The target is an SDR family NAD(P)-dependent oxidoreductase from Actinomycetes, possibly just one domain of it.

Target sequence: MTRTVLVTGGGTGIGRAVAERFAAAGDTVVVTGRRREPLERTAKELGDRVSALVCDSTDADSLTAALPELPARIDVLVNNAGGNTDLDTVG

Starting nanobody, numbered sequentially like the target: QVQLAESGGGLVQPGGSLRLSCSASGGDSIILAMGWYRQAPGKQRELVASIILFAGGSTNYADSVKGRFTISRDNVEKRVYLEMNNLKPEDTAVYYCNAKLARTEYWGQGTQVTVSS

This is the structural model for those sequences.
Amino acid sequence: MTRTVLVTGGGTGIGRAVAERFAAAGDTVVVTGRRREPLERTAKELGDRVSALVCDSTDADSLTAALPELPARIDVLVNNAGGNTDLDTVG
Amino acid sequence: QVQLAESGGGLVQPGGSLRLSCSASGGDSIILAMGWYRQAPGKQRELVASIILFAGGSTNYADSVKGRFTISRDNVEKRVYLEMNNLKPEDTAVYYCNAKLARTEYWGQGTQVTVSS
């Protein structure tokens, strides 16, 4: 069963590594961040299971504009932008 | 379905304070953000304050309430608060809780805030 995973700060560093591991396990992964180029590079390099969504998660208006581009649901949230990873799961 | 329950509205004199609370229950989806909007009679619903529930918990405020209102979240529950200080008659409105999920968002039924002498 394929899960949908959202990884914040997923364009570089630990976030990219986390996205890679979920994708290797067969999950659908969306990586987010403020800078388009690192995100799109990561999505391209990690393959078809990983997509990029450029948004400023510090701005609720930016998140609202991004909502139509998100998957129908998020099963796992990896909150990487603050340093520590919290997992919120459904299901 | 996510269900949102607002509380804390009421009648207050100019310069007074109120604290609104909103709790989210039900649903299987992760909530990405919560916030408060308001609508006065004859006006469009406008953003008051919002808080991201991940990535450090960043907040955003309408210019008209900056320095007077504070949004915060409960560390344990899916609950947010709006502390409203130095209230003015122009803050009179129905205040709605909003929750943003992946593709969808949900609204509460609203709580009336009236600022009058």
């Amino acid at each position: 069963m394929t899960r949908t995973v959202l990884v914040t700060g997923g364009g570089t560093g630990i976030g990219r590594a986390v996205a890679e591991r979920f994708a290797a396990a067969g999950d659908t992964v969306v990586v987010t961040g403020r800078r388009r180029e690192p995100l799109e590079r990561t999505a391209k390099e990690l393959g078809d299971r990983v997509s990029a969504l450029v948004c400023d998660s510090t701005d609720a208006d930016s998140l609202t504009a991004a909502l139509p581009e998100l998957p129908a649901r998020i099963d796992v949230l990896v909150n990487n932008a603050g340093g520590n990873t919290d997992l919120d799961t459904v299901g | 379905q996510v269900q949102l329950a607002e509380s804390g509205g009421g009648l207050v004199q100019p310069g007074g304070s109120l604290r609104l609370s909103c709790s989210a229950s039900g649903g299987d989806s992760i909530i990405l953000a919560m916030g408060w909007y308001r609508q006065a009679p004859g006006k469009q619903r406008e953003l008051v304050a919002s808080i991201i529930l991940f990535a450090g918990g960043s907040t955003n405020y309408a210019d008209s309430v900056k320095g007077r209102f504070t949004i915060s979240r409960d560390n344990v529950e899916k609950r947010v608060y709006l502390e409203m200080n130095n209230l003015k008659p122009e803050d009179t409105a129905v205040y709605y809780c909003n929750a943003k999920l992946a593709r969808t968002e949900y609204w509460g039924q609203g709580t009336q805030v009236t600022v009058s002498s």

Every structure and every change in binding described here is a computed prediction, and none has been checked by experiment.

Q: The first trial changes the binder's T to S at position 104, in CDR3. The starting design has no reliable pose, so T104 has no known partner. Do the predictions support taking this mutation into affinity maturation?

A: No, it is predicted to undermine binding. The serine lacks threonine's methyl group, but with the pose still uncertain, no contact explains the drop.

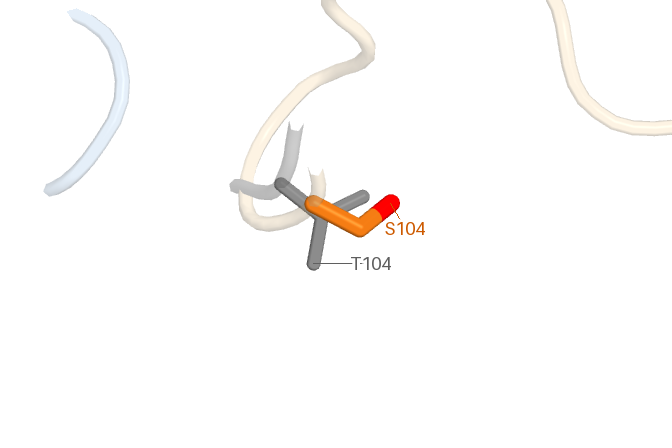
T to S at position 104, with no target residue near enough to draw; close-ups show the old side chain in gray, the new one in orange and target residues in blue. These views use one predicted model apiece and draw its polar contacts as dashes; a bond that most other predictions lack is treated as absent in the text.

Q: Next comes I to N at position 30, in CDR1, where the isoleucine has no established contacts. Is predicted binding enhanced?

A: No, it is diminished, and the binder still finds no settled placement. Trading a hydrophobic side chain for a polar amide may remove surface useful for docking, but that is a guess.

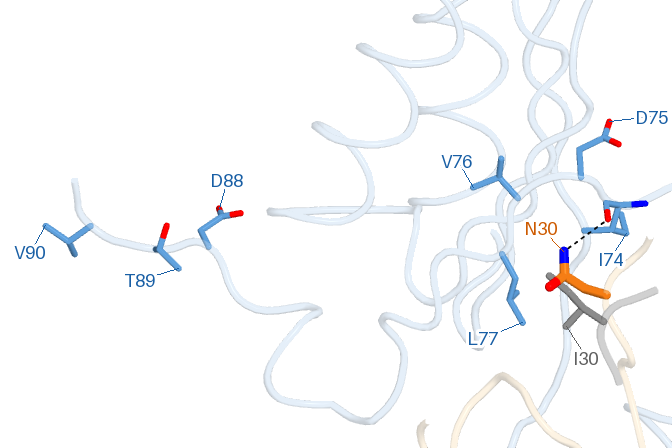
I to N at position 30, with target residues I74 to L77 and D88 to V90.

Q: Take A to L at position 55, in CDR2, where the alanine's partners are likewise unknown. Is this a predicted gain, a loss, or neutral?

A: A loss. The bulkier leucine produces no trustworthy pose, so the cause remains open.

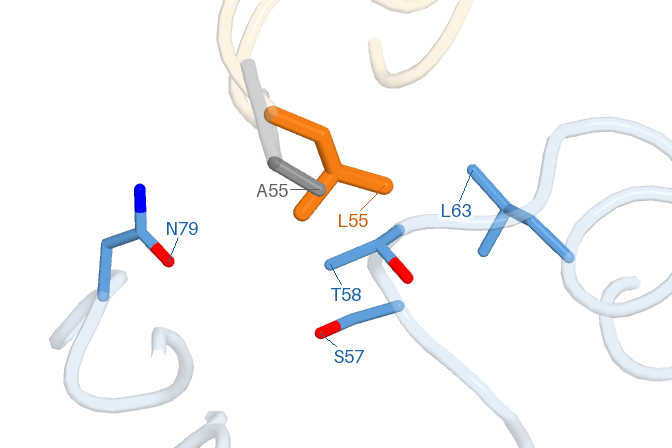
A to L at position 55, with the old binder laid onto the new pose beside target S57, T58, L63 and N79.

Q: How should R to Y at position 103, a CDR3 site with no assignable contacts yet, rank against the best design so far?

A: Below it in predicted binding. A flexible, positively charged side chain becomes an aromatic one, but the docking is too uncertain to say which property matters.

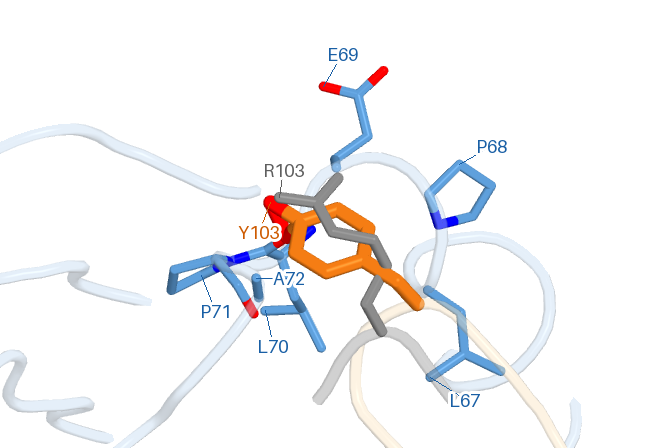
R to Y at position 103, with target residues L67 to A72.

Q: Consider D to W at position 28, in CDR1, where the aspartate has no dependable partner. True or false: the computed binding weakens.

A: True. Even a large aromatic ring fails to anchor the binder, and there are no reliable contacts to interpret.

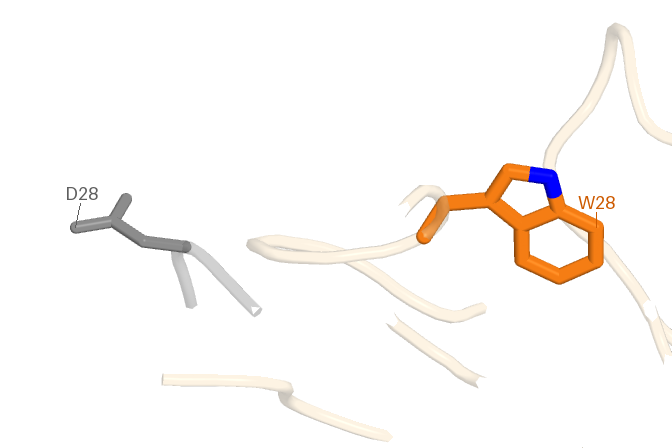
D to W at position 28, with the old binder laid onto the new pose and no target residue near enough to draw.

Q: What about S to D at position 50, in CDR2, whose contacts are also undefined? Do the predictions recommend it for affinity maturation?

A: No, modelled binding suffers. The mutation adds a negative charge, but the pose stays unresolved and offers no explanation. The starting sequence remains the best design so far.

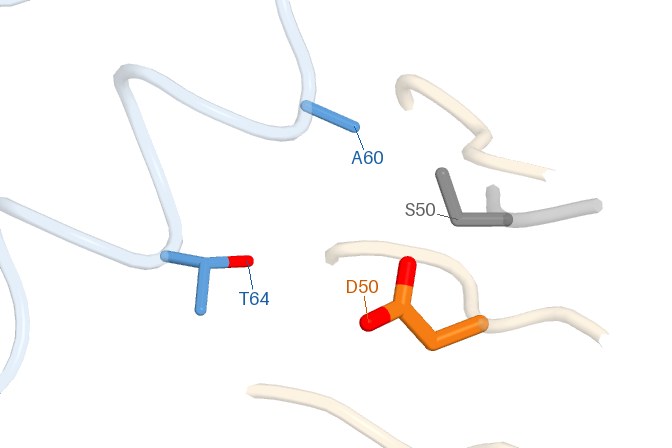
S to D at position 50, with target A60 and T64.

Q: Now try S to A at position 58, in CDR2, where the serine has no established contact. Is binding expected to be enhanced?

A: Yes, and the mutation is carried forward. A credible pose emerges, with binder A58 resting against the target's loop residue T58 and helix residue A60. Removing the hydroxyl probably lets CDR2 come closer without burying a polar group.

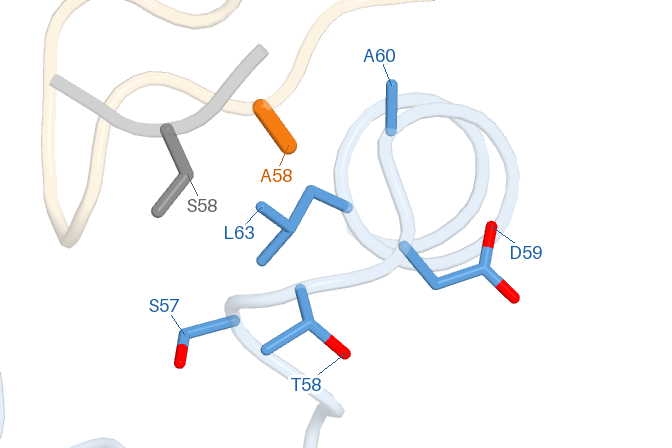
S to A at position 58, with target S57, T58, D59, A60 and L63.

Q: The next trial changes A to G at position 58, removing the methyl group that meets target T58 and A60. Gain, loss or neutral in the prediction?

A: A large gain, and this becomes the best design so far. Binder G58 only grazes target A60, but its neighbors engage: I52 meets target T64, A55 meets target L63, and G56 forms a backbone-to-backbone hydrogen bond with target S57. Binder K100 loses target T64. From serine to alanine to glycine, each smaller residue does better, suggesting that CDR2 needs room or backbone freedom here.

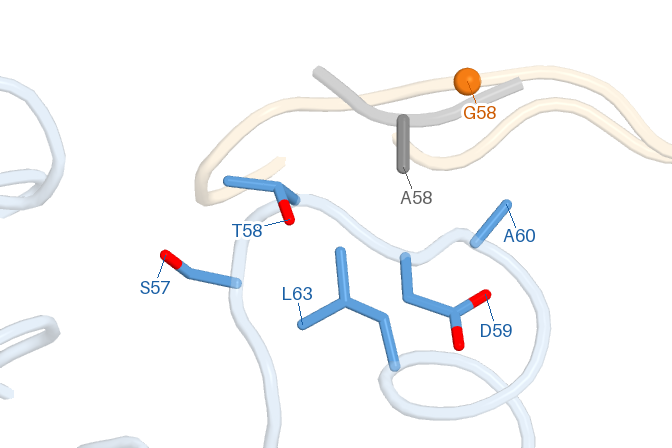
A to G at position 58, with target S57, T58, D59, A60 and L63.

Q: Consider F to Y at position 54, in CDR2. The phenylalanine lies among the target's strand residues L6, T8 and L77 and helix residues L63 and L67. Where does the variant rank in predicted binding?

A: Far below the best design so far, and the binder no longer docks convincingly. Tyrosine adds only a hydroxyl, but this pocket is lined mostly with leucines and probably offers it neither space nor a good hydrogen-bond partner. Binder F54 stays.

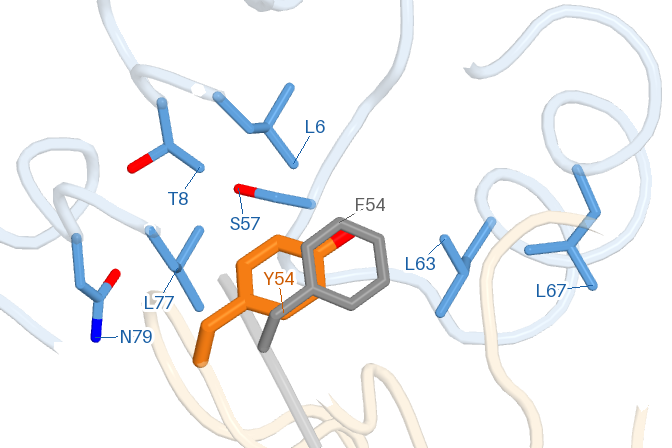
F to Y at position 54, with target L6, T8, S57, L63, L67, L77 and N79.

Q: Take A to L at position 33, in CDR1, where the alanine just brushes target L67. True or false: the computed binding weakens.

A: False, it strengthens, and the leucine is kept. Binder L33 spans A60, L63 and L67 along one face of the target helix, apparently covering hydrophobic surface that alanine cannot reach. Its neighbors rearrange: binder L32 moves from target L67 to L6, binder I52 moves from target T64 to T58 and D59, and binder F54 gives up target L6.

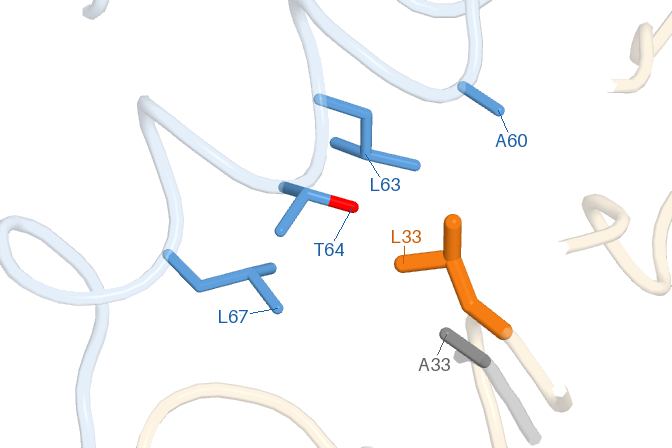
A to L at position 33, with target A60, L63, T64 and L67.

Q: Next is L to V at position 101, in CDR3. The leucine lightly touches the target's loop residues A72, R73 and I74. On the predictions, should it go into affinity maturation?

A: It is optional, since modelled binding seems unaffected, and L101 stays. Valine skims the same residues, so a smaller hydrophobic side chain appears adequate. Binder D28 loses target V90, binder A102 loses target I74, and binder R103 loses its backbone-to-backbone hydrogen bond with target A72, all at little apparent cost.

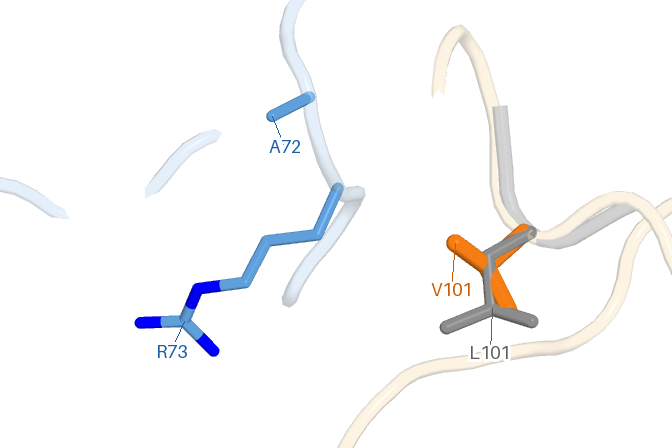
L to V at position 101, with target A72 and R73.

Q: Try I to M at position 30. In the best design so far, this CDR1 isoleucine nestles against the target's I74 and strand residues V76, L77 and D88. Is predicted binding enhanced?

A: No, it is diminished. Binder M30 leaves target V76, reaches T89 and V90, and forms a backbone-to-backbone hydrogen bond with I74, while the backbone of binder D28 bonds to target R73. The contacts lost with valine at 101 disappear here too, but they cost little there. More likely, compact, branched isoleucine fits this patch better than flexible methionine. Asparagine's earlier result is consistent with a preference for isoleucine.

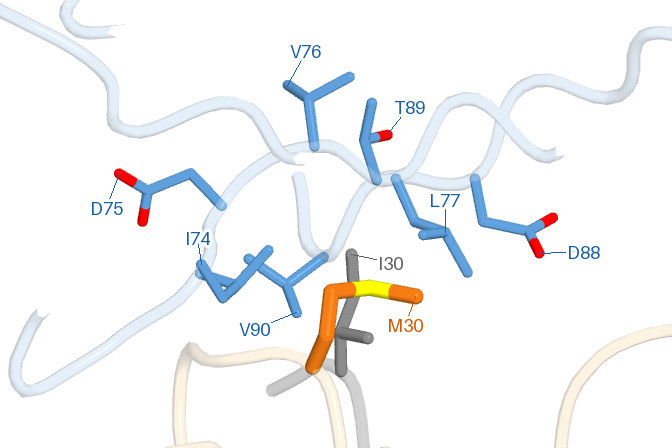
I to M at position 30, with target residues I74 to L77 and D88 to V90.

Q: Consider S to Y at position 50, where the CDR2 serine now makes glancing contact with target A60. Is that a predicted gain, a loss, or neutral?

A: A loss. Binder Y50 lies against target A60 and T64, binder F54 reaches target S57, and binder N60 hydrogen-bonds to target D61, while binder A102 loses target I74. These mostly added contacts do not explain the result. Since aspartate also does worse, this spot beside the helix may prefer a small, uncharged residue.

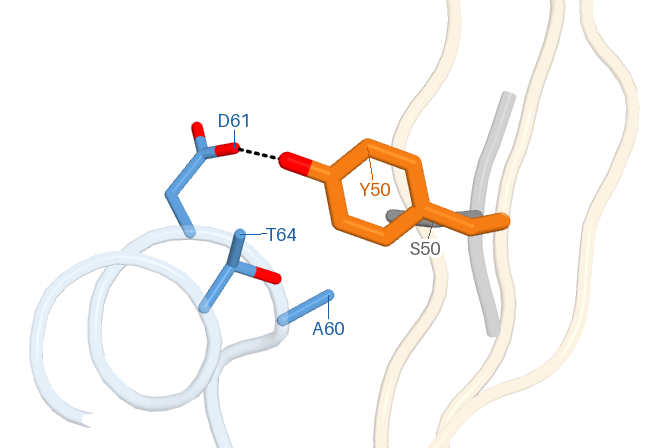
S to Y at position 50, with target A60, D61 and T64.

Q: Return to A to L at position 55, now that the alanine's backbone hydrogen-bonds to the target's strand residue N79. How does it rank against the best design so far?

A: About level in predicted binding, so A55 stays. Leucine keeps the same hydrogen bond, which needs no particular side chain, and adds no packing. The same mutation hurts the starting design, so its effect evidently depends on the surrounding sequence and pose.

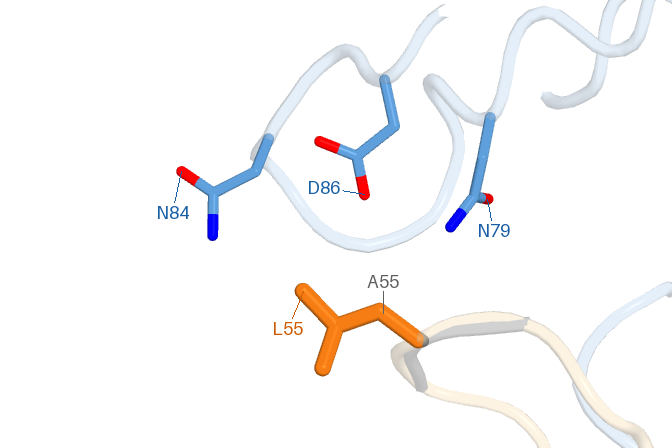
A to L at position 55, with target N79, N84 and D86.

Q: Take L to G at position 33, where the CDR1 leucine covers target A60, L63 and L67. True or false: the computed binding weakens.

A: True, and by a lot. Binder G33 holds no lasting contact with the target. Binder L32, I52 and F54 fall back to their earlier partners, target L67, T64 and L6 respectively. With leucine beating both alanine and glycine, hydrophobic bulk against the helix seems to be what counts.

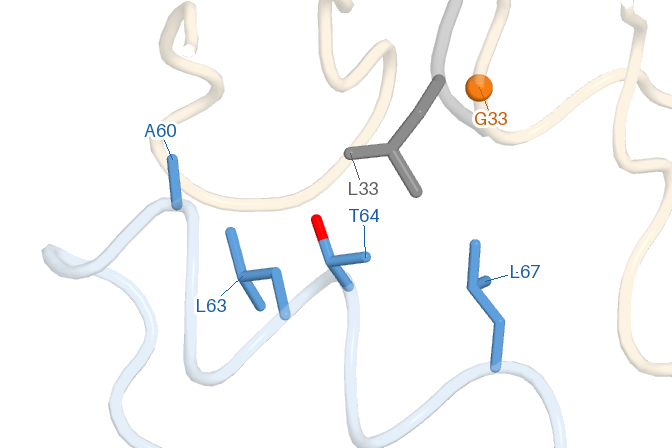
L to G at position 33, with target A60, L63, T64 and L67.

Q: Now try L to N at position 101, where the CDR3 leucine skims target A72, R73 and I74. Do the predictions support it for affinity maturation?

A: No, it is expected to undermine binding severely. Binder N101 presses against target R73 and I74 and hydrogen-bonds to the I74 backbone, and binder I52 gains target S57. Elsewhere, binder I30 loses target V76, binder L33 loses target L67, and binder G58 loses a backbone-to-backbone hydrogen bond it has been making with target T58. Since valine is tolerated, a hydrophobic residue here may help position the loops, whereas a polar one seems to disturb the wider fit.

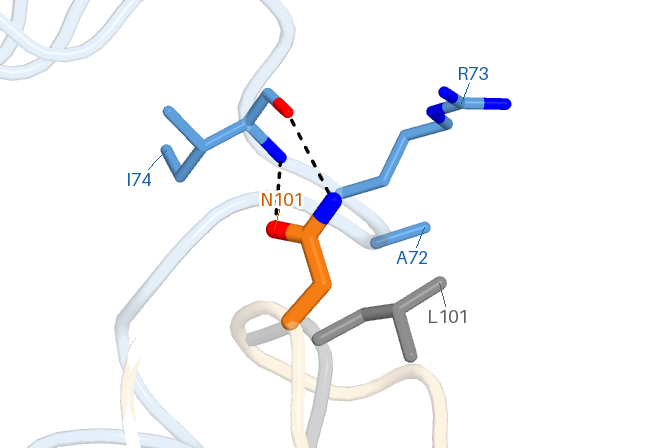
L to N at position 101, with target A72, R73 and I74.

The best design overall carries two mutations, S to G at position 58, reached by way of alanine, and A to L at position 33. It docks with confidence and is predicted to bind far better than the start.

Final sequence: QVQLAESGGGLVQPGGSLRLSCSASGGDSIILLMGWYRQAPGKQRELVASIILFAGGGTNYADSVKGRFTISRDNVEKRVYLEMNNLKPEDTAVYYCNAKLARTEYWGQGTQVTVSS

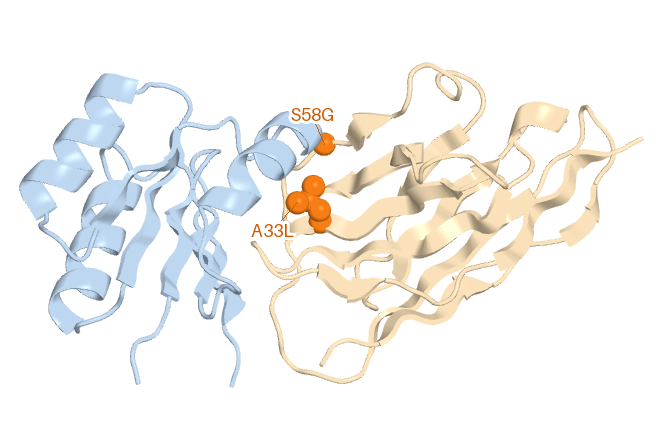
The whole final complex, with the target in pale blue, the binder in pale orange and the side chains that differ from the start as orange spheres.

What does this target want from a binder? The predictions favor hydrophobic side chains fitted to its helix and neighboring strands: leucine at binder position 33 against target A60, L63 and L67, phenylalanine at 54 against target L63, L77 and N79, and isoleucine at 30 against target I74, V76, L77 and D88. Binder L32 and I52 extend this packing, though neither is tested by mutation.

Backbone hydrogen bonds hold the edges. Glycine is favored at binder position 58, where it bonds to target T58, and the backbone of binder A55 bonds to target N79. In CDR3, R103 and T104 bond to the backbone of the target loop from L70 to A72, while K100 and A102 pack against the helix and that loop, respectively. The predictions also favor a small serine at binder position 50 and leucine or valine at 101.

They argue against tyrosine at binder position 54, glycine at 33 and asparagine at 101 most strongly, and also against a side chain at 58, methionine or asparagine at 30, and tyrosine or aspartate at 50. On this target, an added contact seems to help only when the rest of the interface still fits.